User: The target is a TPR-like protein from leotiomyceta: MVGHAYHLRGRWDAAEELEVQVMETSKKKLGADHPSTLTSMANLASTYRNQGRWDAAEELEVQVMETSKKKLGADHPDTLTSMANLAATYRNQGRHTLTSMNNLAFTLKGQGLTNKAISLMENCCKLQAVVLGPQHPYTISSREALTTWRLEVRELSERNYS

The starting design is a 68-residue minibinder: MRAWIRLFRFGIREARRNPSPEAIEILEGVIENIRENLEDPSLSEEDRREFRRLLRESRELLRRIRAQ

A model of the two together, with the target as the first chain:
């Protein structure tokens, strides 16, 4: 069972290695705009999505979408597929980014940059409320952190002026 | 900086997808965070240019939503 799990993960890594080689060769020999090159880029982007590497997937998917739109038109099925893939990547990237920026807010707080931490967490809370819901545990946790940090800043300010 | 740009793009996309009072709040937060980042003198020219672009886009979208 453990060997099977490592084998499946290794298959994505092996697929990536081969797909990078195919894509680079195709770009060099056929050009970045060639249909075979676009297919190789879409395959590699799909592997990146399965690995959770949303930034890497986006880089390729933007190129595929823009080239497909230019060469085939905005309404072509391949263009529409590339747009759908990019939209899905944006949504997953956004959720991951929101988690990362929330964690950054706590890091800034720990570094003593409390006003920056508050400003970032305020934006995170607004997005969490829309994306996850106002009653989601992550949204509530972020709101509680904000309350605590704002109180700390006020108390510190009052102490310094006394 | 790429994480900040990603967050701002995400906020703008969400506000555009669902124009609402909540979208106004998101855009106001994005605008304030961009302005704060633009005050950093160590910001690269490339990042500064992208932040200014996002700021313009956010303000335009906000104005459009408020006019509804």
């Amino acid at each position: 069972m453990v060997g099977h799990a490592y084998h499946l993960r290794g298959r994505w890594d092996a697929a990536e290695e081969l797909e990078v080689q195919v894509m680079e060769t195709s770009k060099k020999k056929l050009g970045a705009d060639h249909p075979s090159t676009l297919t190789s880029m879409a395959n590699l982007a799909s592997t990146y999505r399965n690995q959770g590497r949303w930034d890497a997937a986006e880089e390729l998917e933007v190129q595929v979408m823009e080239t497909s739109k230019k060469k085939l038109g905005a309404d072509h099925p391949d263009t529409l597929t590339s747009m759908a893939n990019l939209a899905a990547t944006y949504r997953n990237q956004g959720r991951h980014t929101l988690t990362s920026m929330n964690n950054l807010a706590f890091t800034l707080k720990g570094q003593g940059l409390t006003n920056k931490a508050i400003s970032l967490m305020e934006n995170c809370c607004k997005l969490q409320a829309v994306v996850l819901g106002p009653q989601h545990p992550y949204t509530i946790s972020s709101r509680e952190a904000l309350t605590t940090w704002r109180l700390e800043v006020r108390e510190l300010s009052e102490r310094n002026y006394s | 900086m790429r994480a900040w740009i990603r967050l701002f793009r995400f906020g703008i996309r969400e506000a555009r997808r669902n124009p609402s009072p909540e979208a106004i709040e998101i855009l106001e937060g994005v605008i304030e965070n961009i302005r704060e980042n633009l005050e950093d003198p160590s910001l690269s020219e490339e990042d500064r240019r992208e932040f200014r672009r996002l700021l313009r886009e956010s303000r335009e979208l906000l104005r459009r939503i408020r006019a509804q």

Where do they meet?

Reply: On a helical face of the target. Binder helix 1 lies along a largely nonpolar patch including target L98, M101, L120 and L127, and reaches D55 and Y90. Helix 2 meets target S119, N123, K126 and V130. All structures and binding effects here, however plausible, are predictions and not measurements. Each trial edits the best binder so far, called the reference.

User: Binder F10 rests against target G94, L98, L127 and V131, and R13 against Y90. Suppose someone swapped in F10E/R13Y. Would that be an upgrade?

Reply: No, a large predicted downgrade, with no reliable pose. Burying a charged glutamate among nonpolar side chains is probably costly, though R13Y may contribute.

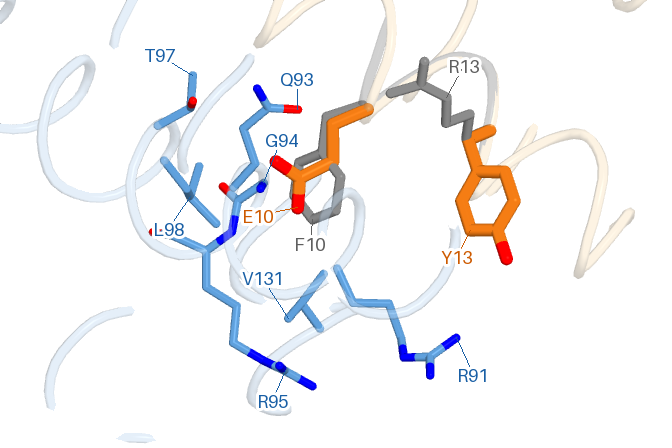
F10E/R13Y laid onto the earlier pose near target G94, L98 and V131, with old side chains gray, new ones orange and target residues blue. Only one of the repeated predictions is pictured each time, with dashes for its possible hydrogen bonds; the text goes by what most predictions agree on, which may be fewer bonds.

User: L7 contacts target M101, V30 grazes N123, and E36 hydrogen-bonds to S119. If L7A/V30N/E36V were introduced, what would happen to binding?

Reply: It would probably weaken, and the model cannot place the binder confidently. Valine cannot make the S119 hydrogen bond, which is one possible cause.

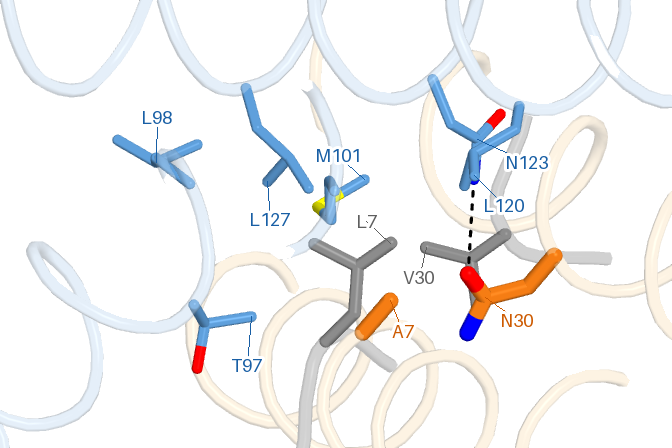
L7A and V30N near target M101, L120 and N123.

User: L7 meets target M101, I26 meets K126, L127 and V130, and N33 hydrogen-bonds to S119 and N123. Is L7I/I26L/N33D likely to gain or lose affinity?

Reply: Likely to lose a great deal, with no dependable pose. Aspartate adds charge and removes a hydrogen-bond donor, while the other edits reshape packing side chains. Any could be responsible.

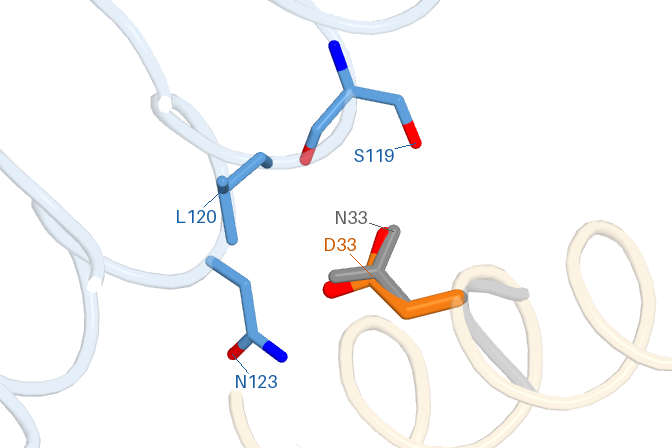
N33D laid onto the earlier pose beside target S119, L120 and N123.

User: W4 lies against target M101 and L120, R13 against Y90, and I65 has no steady contact. Is binding preserved, improved or reduced following W4F/R13E/I65L?

Reply: Sharply reduced, in the prediction, and the placement is uncertain. The smaller ring may cover less nonpolar surface, and the charge reversal at 13 may also hurt.

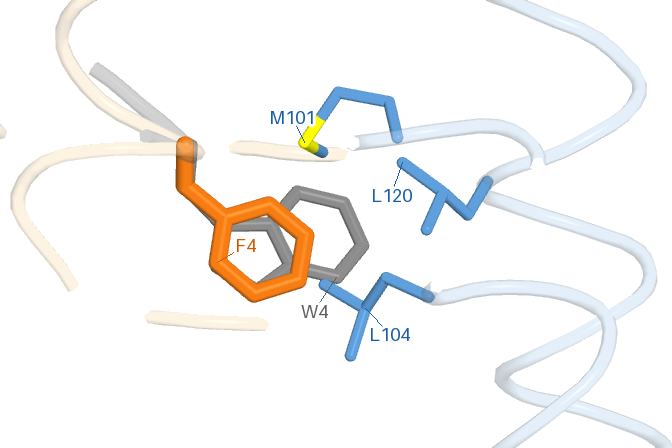
W4F beside target M101, L104 and L120.

User: R6 forms a salt bridge with target D55 and touches T97, R13 contacts Y90, and R17 sits near the like-charged R91. Which direction does binding move with R6S/R13S/R17S?

Reply: Steeply downward, by prediction, with no trustworthy pose. Any relief of repulsion at 17 seems outweighed by shortening three arginines at once.

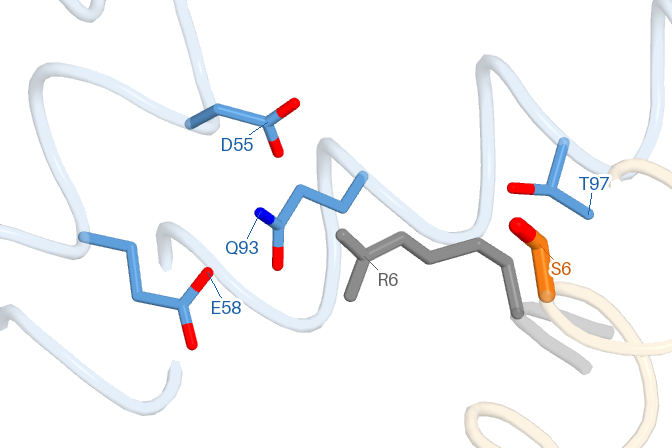
R6S near target D55, E58 and T97.

User: L7 touches target M101, while E25 rests on K126 and makes a backbone hydrogen bond to it. Would L7A/E25D be an upgrade?

Reply: Yes, a predicted upgrade, and it becomes the reference. Both shorter residues keep those contacts, while W4 gains target L108 and R13 a hydrogen bond to Q93. Less bulk may let the helices settle better. L7A also appeared with V30N/E36V, so that loss may have come from its companions.

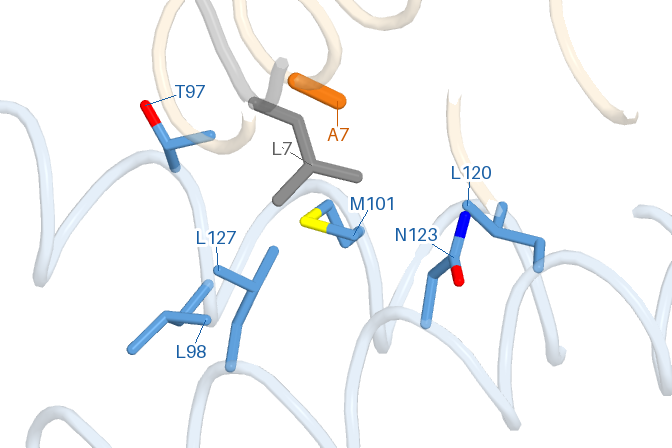
L7A near target L98, M101 and L120.

User: W4 now contacts target L104, L108, K116 and L120. R13 bridges to E58, touches Y90 and hydrogen-bonds to Q93, and E22 meets V130. What would W4I/R13Q/E22L do?

Reply: Binding would probably weaken greatly, and no convincing pose emerges. Isoleucine lacks tryptophan's broad surface and glutamine cannot form a salt bridge, so either might be at fault.

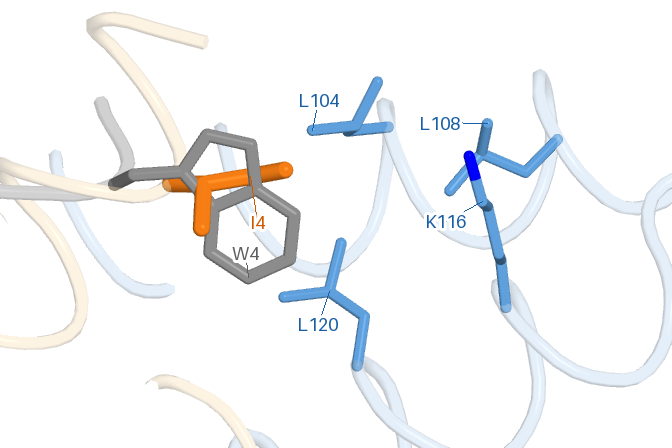
W4I among target L104, L108, K116 and L120.

User: I26 sits against target L127, and E32 just brushes S119. Should I26Q/E32D gain or lose affinity?

Reply: It is expected to lose heavily, without a settled pose. A polar amide facing leucine is the likelier culprit, since E32 contributes little contact.

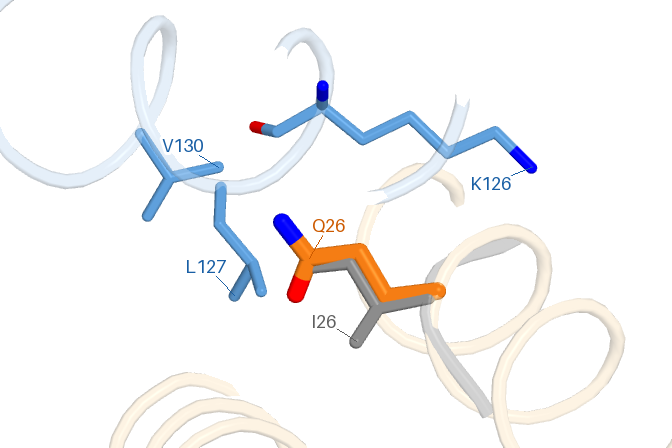
I26Q laid onto the earlier pose near target K126, L127 and V130.

User: R13 engages target E58, Y90 and Q93, and D25 engages K126. Does R13M/D25E preserve, improve or reduce binding?

Reply: It is predicted to reduce it greatly. M13 keeps Y90 but loses both polar links, and R6 leaves target T97. E25 keeps the K126 contacts. Nonpolar packing alone seems insufficient at 13, although the longer acid may also cost something.

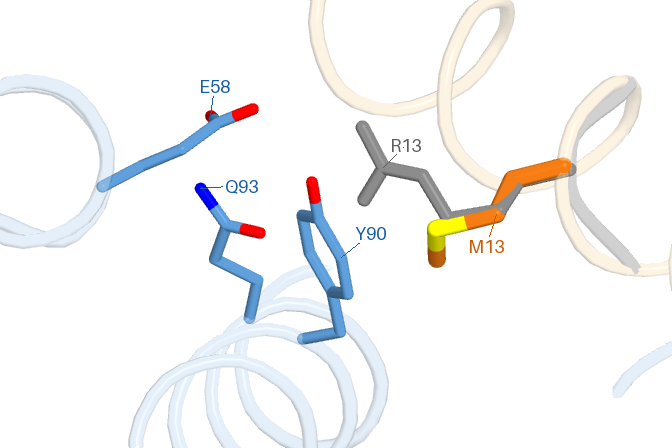
R13M beside target E58, Y90 and Q93.

User: R2 has no steady partner, E22 touches target V130, and N33 hydrogen-bonds to S119. Which way does binding move with R2Q/E22M/N33S?

Reply: Downward, in the model. Yet M22 still touches V130, S33 hydrogen-bonds to both S119 and N123, and D25 gains a salt bridge with K126. These contacts do not explain the decline.

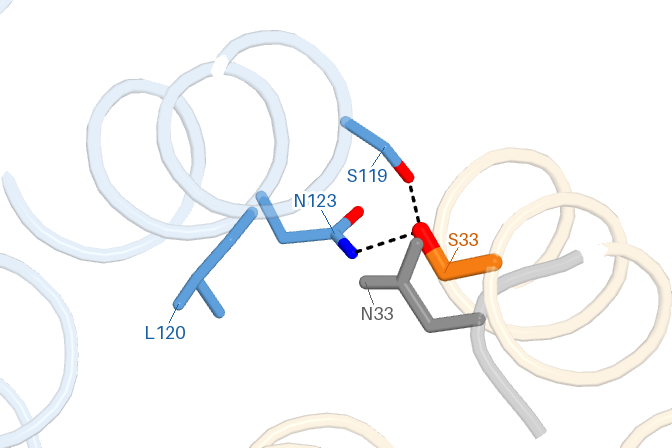
N33S beside target S119, L120 and N123.

User: R2 lacks a steady contact, R6 meets target D55 and T97, and R13 meets E58, Y90 and Q93. Would swapping in R2H/R6Y/R13V be an upgrade?

Reply: No, a predicted downgrade, in a different pose. Y6 hydrogen-bonds to D55 and touches Q93 and T97, V13 meets A87, Y90 and R91, and H2 stays free. The new packing apparently fails to replace the arginines' polar interactions.

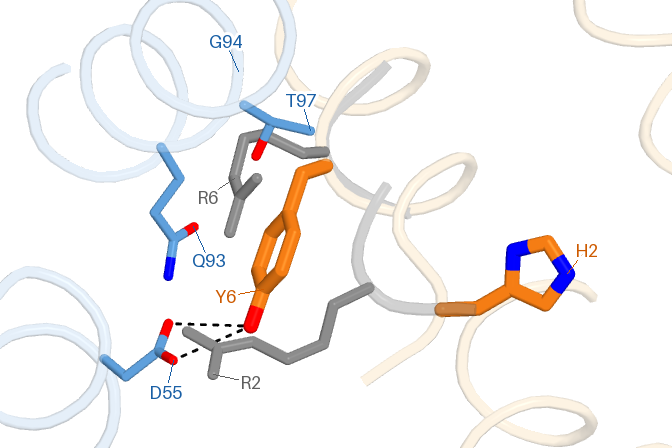
R6Y and R2H near target D55, Q93 and T97, with the old binder laid onto the new pose.

User: R13 has those same partners, I26 contacts target L127, and V30 grazes N123. What would happen with R13Y/I26W/V30T?

Reply: Binding would probably fall sharply, and the pose is unresolved. Tryptophan may crowd position 26, while tyrosine removes the charge at 13.

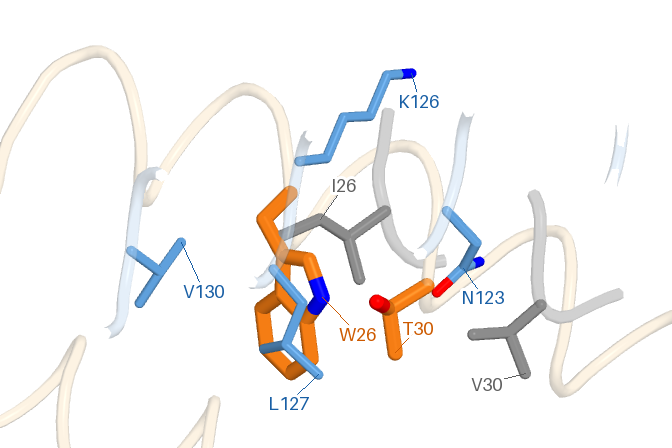
I26W and V30T near target N123, K126 and L127.

User: R6 pairs with target D55 and touches T97, A7 meets M101, and F10 meets G94, T97, L98, L127 and V131. Is R6A/A7S/F10L likely to gain or lose affinity?

Reply: Likely to gain, and this is the new reference. A6 keeps T97, S7 keeps M101, and L10 keeps everything except V131. R13 gains a hydrogen bond to the backbone of target Y90. Smaller side chains may seat helix 1 better, though no single edit can be credited. The salt bridge from position 6 appears dispensable.

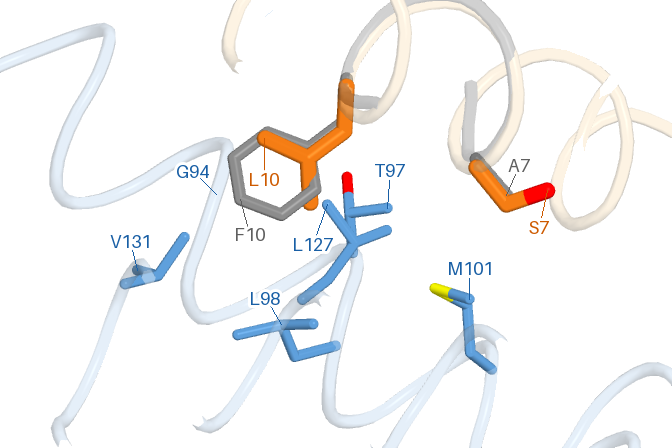
F10L and A7S near target G94, L98, M101 and L127.

User: R13 now hydrogen-bonds to target Q93 and the Y90 backbone while resting on Y90, and D25 holds K126. Is binding preserved, improved or reduced by R13E/D25E?

Reply: Greatly reduced, according to the prediction. E13 has no steady contact, and E25 only skims K126. Glutamate cannot donate arginine's hydrogen bonds, which probably explains part of the loss.

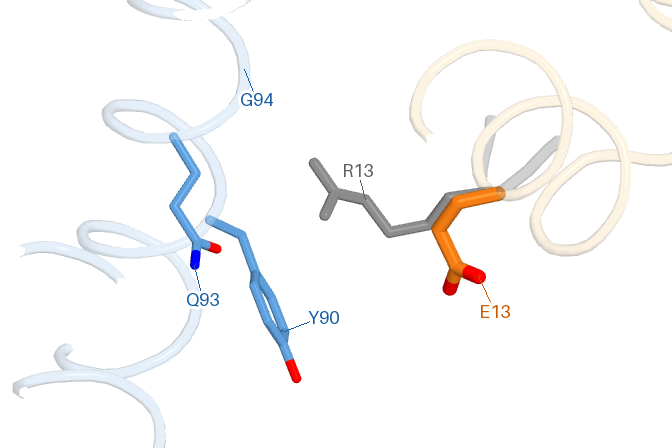
R13E near target Y90, Q93 and G94.

User: R9 has no steady partner, R13 holds target Y90 and Q93, and R17 brushes V130. Where does binding go with R9Y/R13E/R17D?

Reply: Far downward, as modelled, with no credible pose. R13 has the most contacts to lose, but the large shift toward negative charge may matter too.

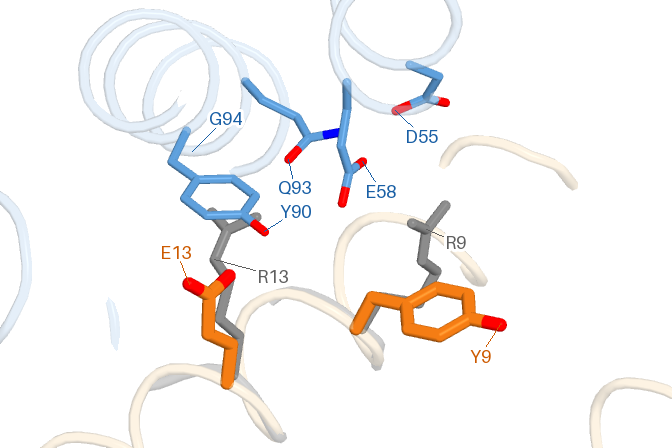
R13E and R9Y laid onto the earlier pose near target E58, Y90 and Q93.

User: V30 grazes target N123, and N33 hydrogen-bonds to S119 and N123. Would V30Q/N33A be an upgrade?

Reply: No, more of a wash in the prediction, so the reference stays. A33 only skims its partners, while Q30 makes a backbone hydrogen bond to N123 and I26 gains K126. Binder W4, E14 and G29 lose their links to target L104, L127 and N123, respectively. Gains may offset losses, and N33's hydrogen bonds seem replaceable.

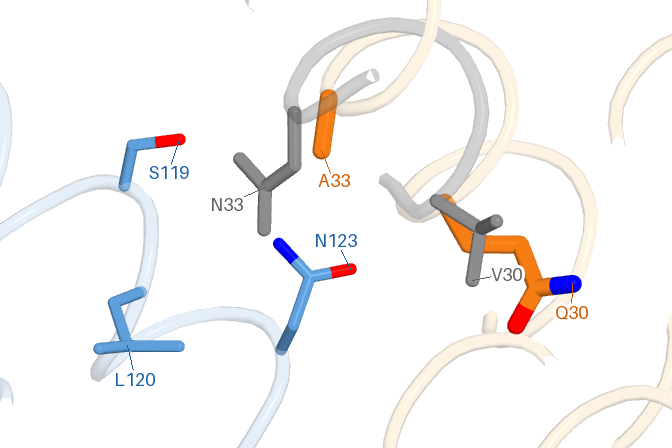
N33A and V30Q beside target S119, L120 and N123.

User: L10 contacts target G94, T97, L98 and L127, I26 contacts L127, and E36 hydrogen-bonds to S119. Suppose L10F/I26L/E36N were introduced. What would happen?

Reply: Binding would probably weaken a lot. F10 reaches V131 but leaves T97 and L98, L26 adds K126 and V130, and N36 loses S119. W4 and S7 gain target N123 and E22 gains V130, but W4 loses L104, A6 loses T97, and R13 loses its Y90 backbone bond. The larger ring may displace helix 1, though it is not tested alone.

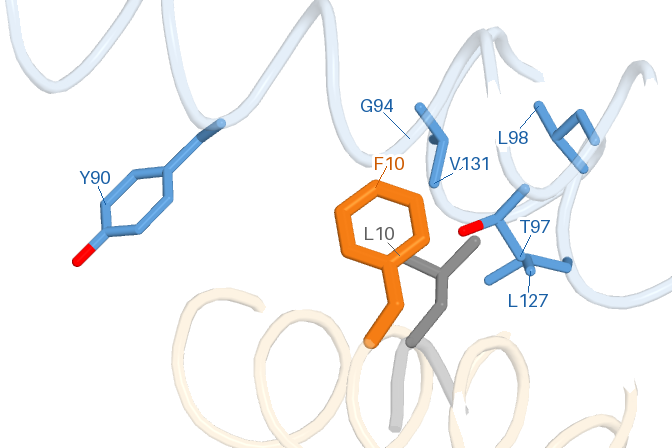
L10F among target G94, T97, L98, L127 and V131.

User: D25 rests on target K126 with a backbone hydrogen bond, and V30 grazes N123. Is D25E/V30I likely to gain or lose affinity?

Reply: Likely to lose substantially. E25 keeps the hydrogen bond but not the packing, I30 still only grazes N123, and E36 loses target S119. Slightly larger side chains may shift helix 2, although these modest contact changes hardly explain so large a drop.

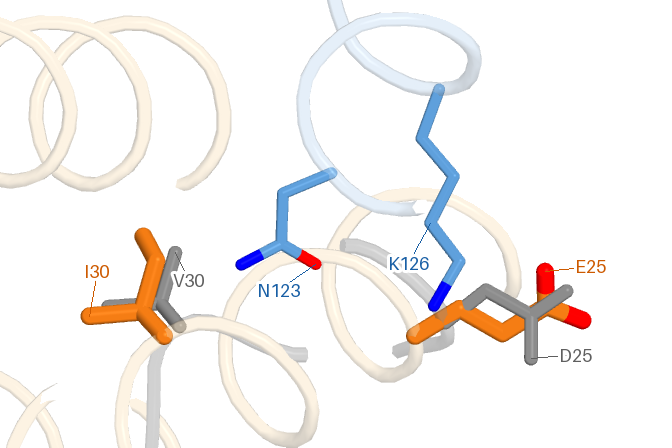
D25E and V30I near target N123 and K126.

User: Which design is best overall?

Reply: The one carrying R6A/L7S/F10L/E25D relative to the start. It has a confidently modelled interface and far better predicted binding: MRAWIASFRLGIREARRNPSPEAIDILEGVIENIRENLEDPSLSEEDRREFRRLLRESRELLRRIRAQ

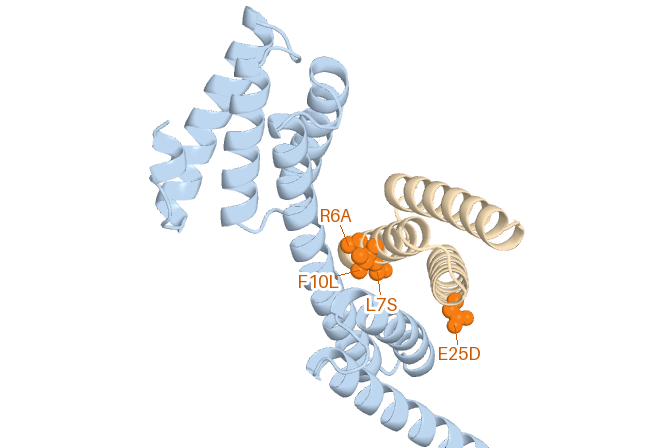
The final complex, with the target pale blue, the binder pale orange and side chains that differ from the start as orange spheres.

User: What does this target want from a binder?

Reply: The predictions favor a compact face on helix 1: small residues at 6 and 7 against target T97 and M101, and leucine at 10 against G94, T97, L98 and L127. Flanking these, they favor tryptophan at 4 over target L104, K116 and L120, and arginine at 13 donating hydrogen bonds to Y90 and Q93. Binder R2 supplies a salt bridge to target D55 in the final model.

On helix 2, they favor aspartate at 25 beside target K126, isoleucine at 26 against L127, and glutamate at 36 bonding to S119. N33 bonds to target S119 and N123 but looks more negotiable.

They disfavor charge at 10, lengthening D25, and replacing W4, R13, I26 or E36. Every trial combines edits, so these preferences are inferences, best supported for R13, whose every replacement accompanies a predicted loss.